The target was an ABM domain-containing protein.

Target sequence: MTSQIPIMFTLPPSNRHELILLDVEKPSLKALNKQLTATIASSPNCEEFMAKHKAADTPKEQILELKVHWSSAGRDRKVWPEYTIVTEANFPAILEVLSKGDAKDVLEVKVGKEE

Starting minibinder sequence: NELEEEFSKKELEKFKAQVKAVKRLKKEYGDNLSVSPELKKYFKKKMKKFPKYFKDDEELKKILNQ

Computed backbone of the complex, before any changes:
Amino acid sequence: MTSQIPIMFTLPPSNRHELILLDVEKPSLKALNKQLTATIASSPNCEEFMAKHKAADTPKEQILELKVHWSSAGRDRKVWPEYTIVTEANFPAILEVLSKGDAKDVLEVKVGKEE
Amino acid sequence: NELEEEFSKKELEKFKAQVKAVKRLKKEYGDNLSVSPELKKYFKKKMKKFPKYFKDDEELKKILNQ
């Protein structure tokens, strides 16, 4: 199984980072969102932040938006955006770029209530 | 056989690269980086598969026991 790379994610406004394995051979944004939701619910480091930040009577928090913040290492800042919002259409391309990097790109996860 | 040895060597080299990346990130981010339970389980499984290369890697063991 050569399909997984380590990647960091954050839950702003915290600057803490959680390291996960990202599947790059079978791109599924739905699967990634499910993986992130499970990790946020189960990891001790995420539990503290979620409890403090979201003071929740409302357990139906879900991922509202994913951004990839591109590391500047080896990249021309005039060409590369600071971040890219992840969509179903661009996810396969984002995974390809992430898989060729040095794992310093950071996935920003925005959590909230469905409206 | 030769195909099994080549496959296992490629798996080992990929895992070595993953370990190197995690160590570098942990050095850079320190206490601000944690390793997810899923990733800890994966790394522990791979370390057991290749014990010759990782039995004495105290830095990796420390990272995985946080």
């Amino acid at each position: 199984m050569t399909s997984q790379i380590p990647i960091m994610f954050t839950l702003p406004p915290s600057n803490r980072h959680e390291l996960i394995l990202l599947d790059v051979e079978k791109p599924s944004l739905k699967a990634l969102n499910k993986q992130l939701t499970a990790t946020i619910a189960s990891s001790p480091n995420c539990e503290e932040f979620m409890a403090k930040h979201k003071a929740a009577d409302t357990p139906k928090e879900q991922i509202l938006e994913l951004k990839v913040h591109w590391s500047s290492a080896g990249r021309d800042r005039k060409v590369w955006p600071e971040y890219t919002i992840v969509t179903e259409a661009n996810f396969p391309a984002i995974l390809e770029v992430l898989s060729k990097g040095d794992a310093k790109d950071v996935l920003e996860v925005k959590v909230g209530k469905e409206e | 056989n030769e195909l099994e040895e080549e496959f296992s060597k490629k798996e080992l080299e990929k895992f070595k690269a993953q370990v190197k990346a995690v160590k570098r990130l942990k050095k850079e981010y320190g206490d601000n980086l944690s390793v997810s339970p899923e990733l800890k389980k994966y790394f522990k499984k791979k370390m057991k598969k290749f014990p010759k290369y990782f039995k004495d890697d105290e830095e990796l063991k420390k990272i995985l026991n946080q």

All structures and binding outcomes described here were predicted by computation rather than measured.

The first design carried F7N+N32H. In the binder, F7 of helix 1 had no stable target contact, while loop residue N32 formed a backbone hydrogen bond with target H17. Predicted binding held steady against the starting design, which was retained. H32 kept that bond, as a main-chain interaction would allow, although binder S36 lost its backbone bond to target E18.

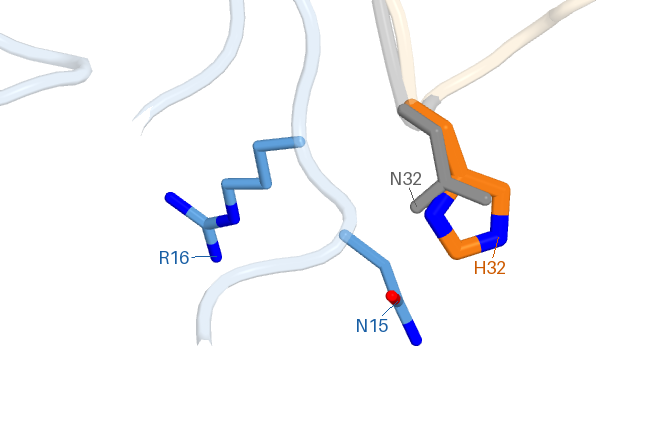
N32H near target N15 and R16, with the old side chain in gray, the new one in orange and target residues in blue. Here and below, any dashes link polar atoms that lie close in one sampled model; the text goes by what most predictions agree on, which may be fewer bonds.

L39E replaced a helix 2 leucine that rested against target L19, I20 and L21. With it in place, the binder was predicted to bind far worse, and the substitution was dropped. The complex could not be modelled with confidence, probably because a carboxylate is costly to bury among hydrophobic residues.

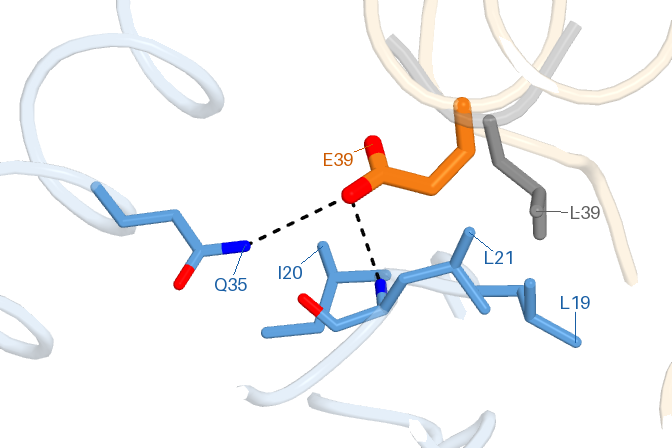
L39E with target L19, I20, L21 and Q35.

L25P+L33A altered two binder leucines: L25 in helix 1 touched target M8 and A103, and L33 in the strand touched target M8 and H17. The variant was modelled as a severely compromised binder and was discarded. No reliable binding mode emerged. Proline may have disrupted the helix and alanine may have left a gap beside target M8, but their effects could not be separated.

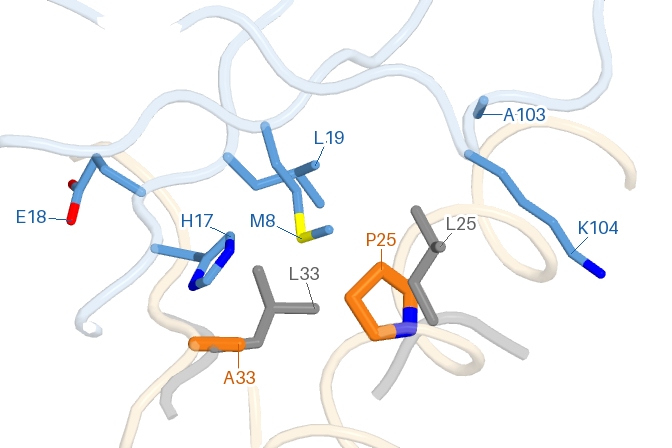
L25P+L33A with target M8, H17, E18, L19, A103 and K104.

Y42F removed the hydroxyl from a helix 2 tyrosine lying against target L21. The predicted comparison was a tie, so the starting design stayed. F42 made the same contact, suggesting that the hydroxyl added little.

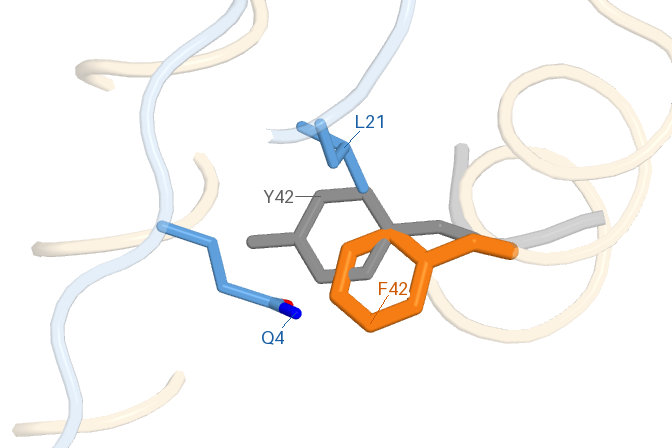
Y42F with target Q4 and L21.

K14E reversed the charge of a helix 1 residue that touched target T2. It was predicted to help binding, and this became the best design so far. E14 still touched T2 and added hydrogen bonds to the backbone and side chain of target S3. A carboxylate accepts hydrogen bonds where lysine's ammonium group cannot, which likely secured the target's N-terminal segment.

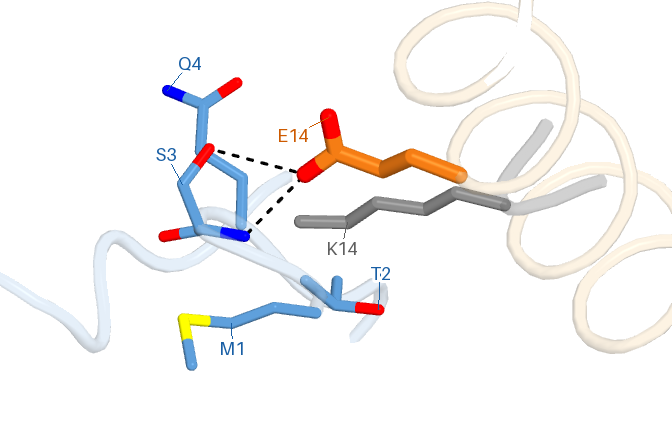
K14E with target M1, T2, S3 and Q4.

On this background, S34T added a methyl group to a strand serine that paired through its backbone with target H17 and L19 and also hydrogen-bonded to target E18 and N45. Computed binding was essentially unchanged, and serine was kept. T34 reproduced these contacts, presumably because it retained a hydroxyl.

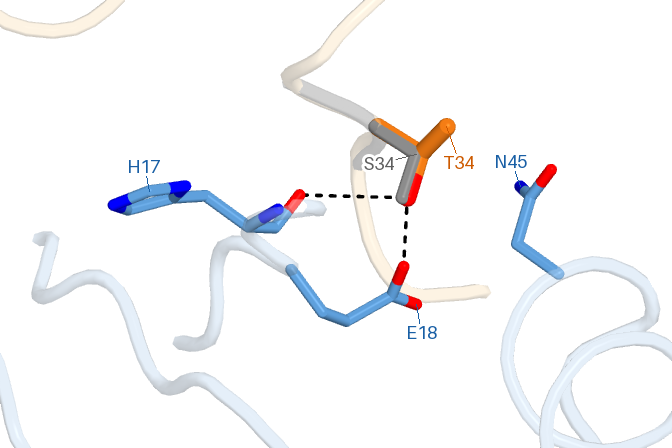
S34T with target H17, E18 and N45.

A21I+E38Q came next. Binder A21 in helix 1 only grazed target P6, while E38 in helix 2 lay against target Q35 and hydrogen-bonded to it. With both substitutions, the binder was expected to bind better, and they joined K14E in the best design so far. I21 packed against target P6, and Q38 kept the Q35 bond while contacting target L21 and hydrogen-bonding to its backbone. Binder L25 lost contact with target A103. The gain may have come from fuller hydrophobic packing, from an amide able to donate a hydrogen bond, or from both, since neither substitution was tried alone.

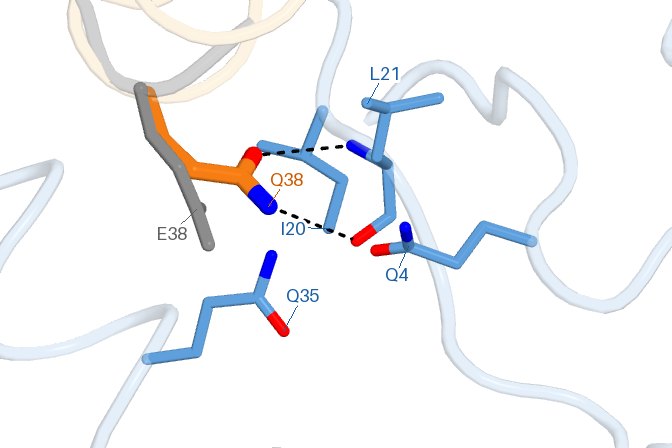
E38Q with target Q4, I20, L21 and Q35.

I21V+S36R shortened the isoleucine on target P6 and replaced a loop serine that nestled against target E18 and I20 and hydrogen-bonded to E18 and the L19 backbone. In the prediction this variant behaved as a much poorer binder, and it was rejected. V21 still reached target P6 and also touched A103, but R36 lost all the serine's interactions and met only target T39. Binder L33 also parted from target L19, and binder Q38 from target L21. Arginine was plausibly too bulky for this close approach, although a contribution from valine could not be excluded.

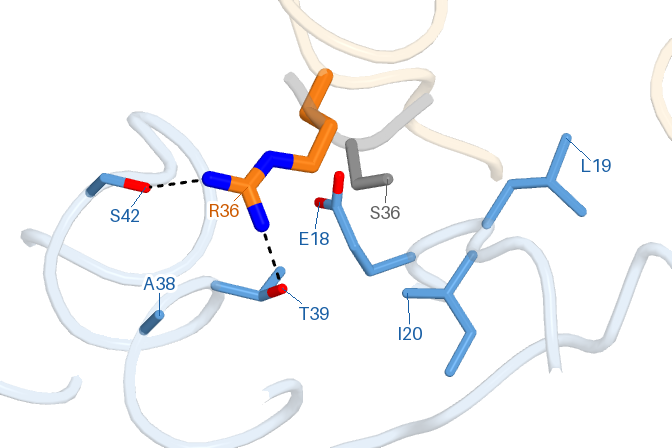
S36R with target E18, L19, I20, A38, T39 and S42.

S34T was then tried on the best design so far, where the serine still bonded to target H17, E18, L19 and N45. Neither version had a clear predicted advantage, and serine remained. T34 kept the backbone pairing but merely touched E18 and N45, suggesting that the side-chain hydrogen bonds were dispensable.

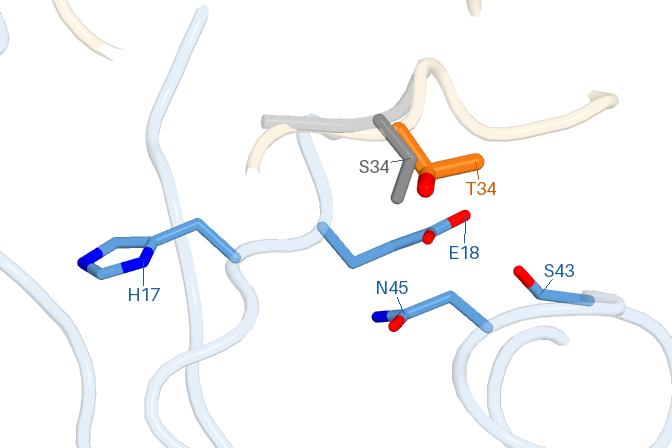
S34T with target H17, E18, S43 and N45.

S34T+Y42A combined the same strand substitution with removal of the helix 2 ring that lay on target L21. The pair was computed to be neutral for binding and was not adopted. T34 kept the backbone pairing, bonded to target E18 and touched N45. A42 scarcely reached target L21, but binder F43 now packed there and may have compensated.

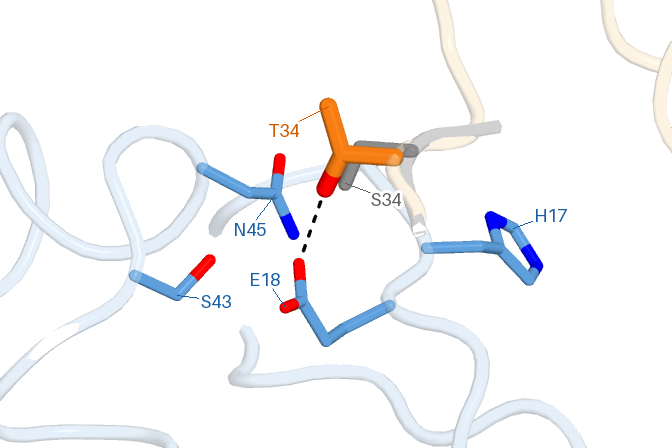
S34T, from the double substitution, with target H17, E18, S43 and N45.

A17K placed a lysine at a helix 1 position with no persistent target contact. Predicted binding stayed level with the best design so far, and alanine was retained. K17 found no lasting partner either, which probably explained the tolerance.

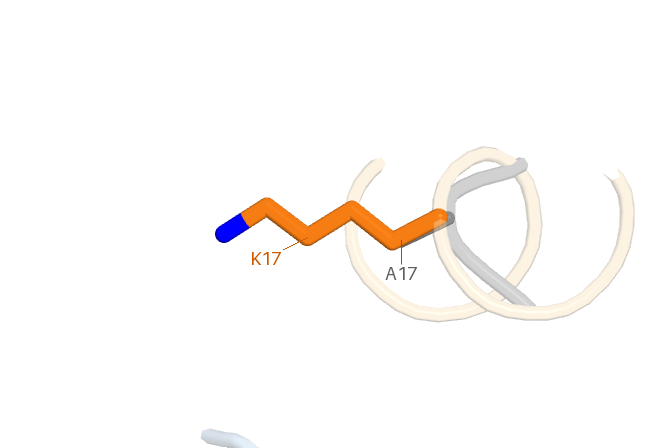
A17K, with no target residue near enough to be drawn.

Y29W enlarged a helix 1 aromatic residue that sat against target M8 and H17. With tryptophan in place, the binder was expected to bind about equally well, and tyrosine stayed. W29 covered the same residues, so either ring appeared adequate. Binder E28 lost its salt bridge to target K104, and binder R24 approached that like-charged lysine, without evident net cost.

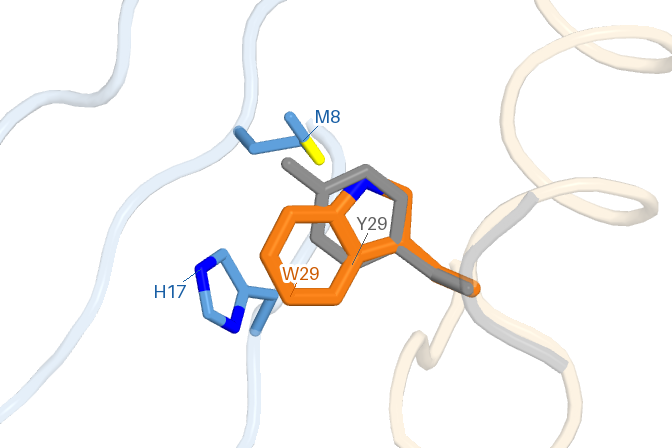
Y29W with target M8 and H17.

L39N put a neutral amide in place of the helix 2 leucine that contacted target L19, I20 and L21. The variant was modelled as a weaker binder and was set aside. N39 hydrogen-bonded to the L19 backbone and touched L21, but no longer packed against L19 or I20. Binder R24, V35 and F43 gained contacts with target K104, L19 and L21, respectively, while binder L33 lost target H17 and L19 and the E28 salt bridge broke. Together with L39E, this suggested that the site needed a hydrophobic side chain and tolerated a charge least of all.

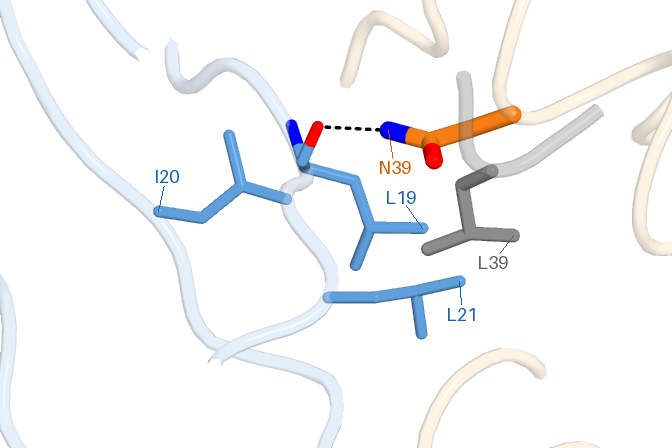
L39N with target L19, I20 and L21.

S8D introduced a negative charge at a helix 1 position that did not consistently touch the target. Predicted binding was tied with the best design so far, which was left unchanged. D8 likewise made no stable contact and so presumably had little means of influencing the interface.

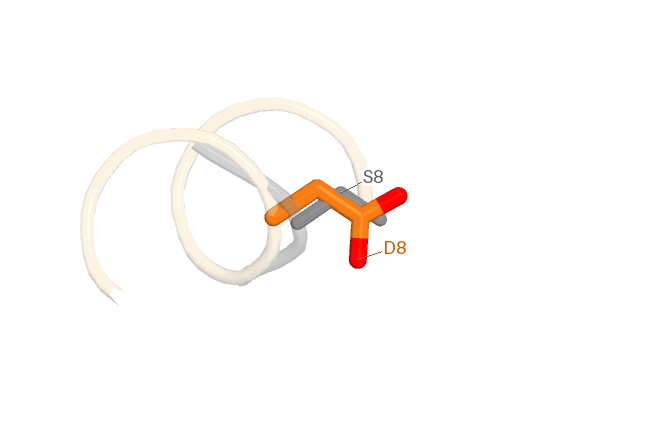
S8D, with no target residue close enough to show.

S34G removed the side chain from the strand serine that bonded to target H17, E18, L19 and N45. It was predicted to be neutral for binding and was not carried forward. G34 retained only the backbone pairing with H17 and L19. As with threonine, the main chain appeared to supply what mattered at this position.

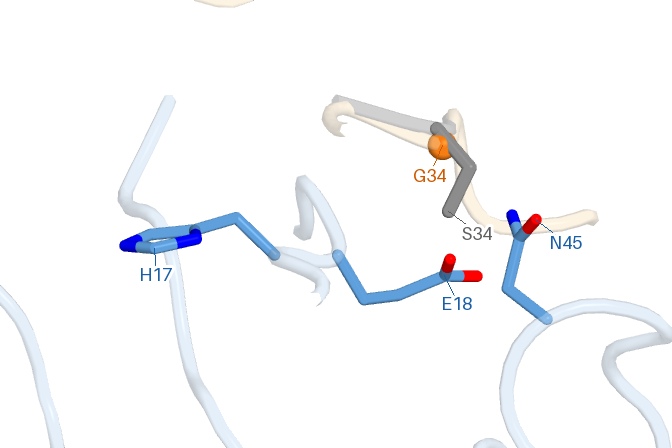
S34G with target H17, E18 and N45.

E28K reversed the charge of the helix 1 glutamate that formed a salt bridge with target K104. Computed binding held steady, and glutamate was kept. K28 had no stable target contact. The bridge therefore seemed to contribute little, as is common for ion pairs that compete with water.

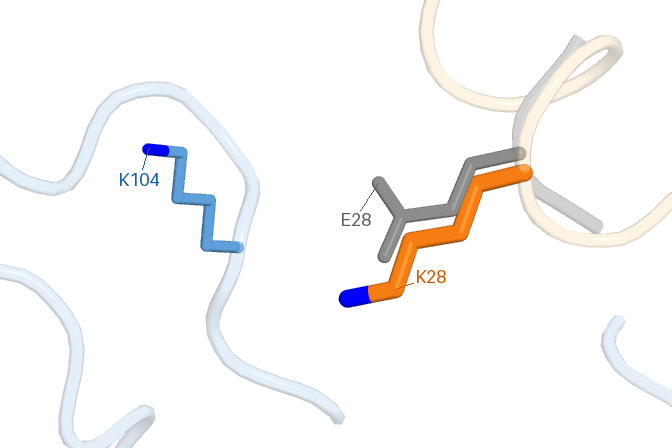
E28K with target K104.

The best design overall was K14E+A21I+E38Q. It was predicted to bind far better than the starting design, and its interface was modelled with confidence.

Final sequence: NELEEEFSKKELEEFKAQVKIVKRLKKEYGDNLSVSPQLKKYFKKKMKKFPKYFKDDEELKKILNQ

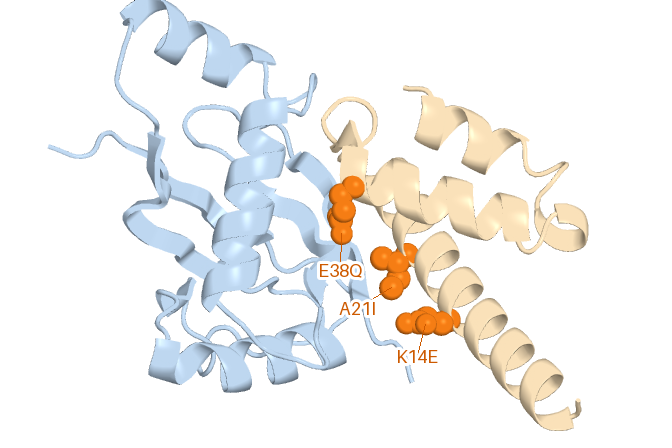
The final complex, with the target in pale blue, the binder in pale orange and the side chains that differ from the start as orange spheres.

The predictions favored a binder that paired its backbone with the target's H17–L19 strand and surrounded that pairing with hydrophobic side chains. The clearest preference was for leucine at binder position 39, against target L19, I20 and L21. Binder L25 and L33 beside target M8, and the small S36 against the target strand, also appeared important, although the evidence came from double substitutions. Predicted binding improved with glutamate at binder position 14, bonded to target S3, and with the combination of isoleucine at 21, on target P6, and glutamine at 38, bonded to target L21 and Q35.

The models were largely indifferent to the substitutions tried at binder positions 7, 8, 17, 28, 29, 32, 34 and 42, even when side-chain hydrogen bonds or a salt bridge were lost. They disfavored a polar or charged residue at binder position 39, proline at 25 together with alanine at 33, and a bulky arginine at 36 together with valine at 21.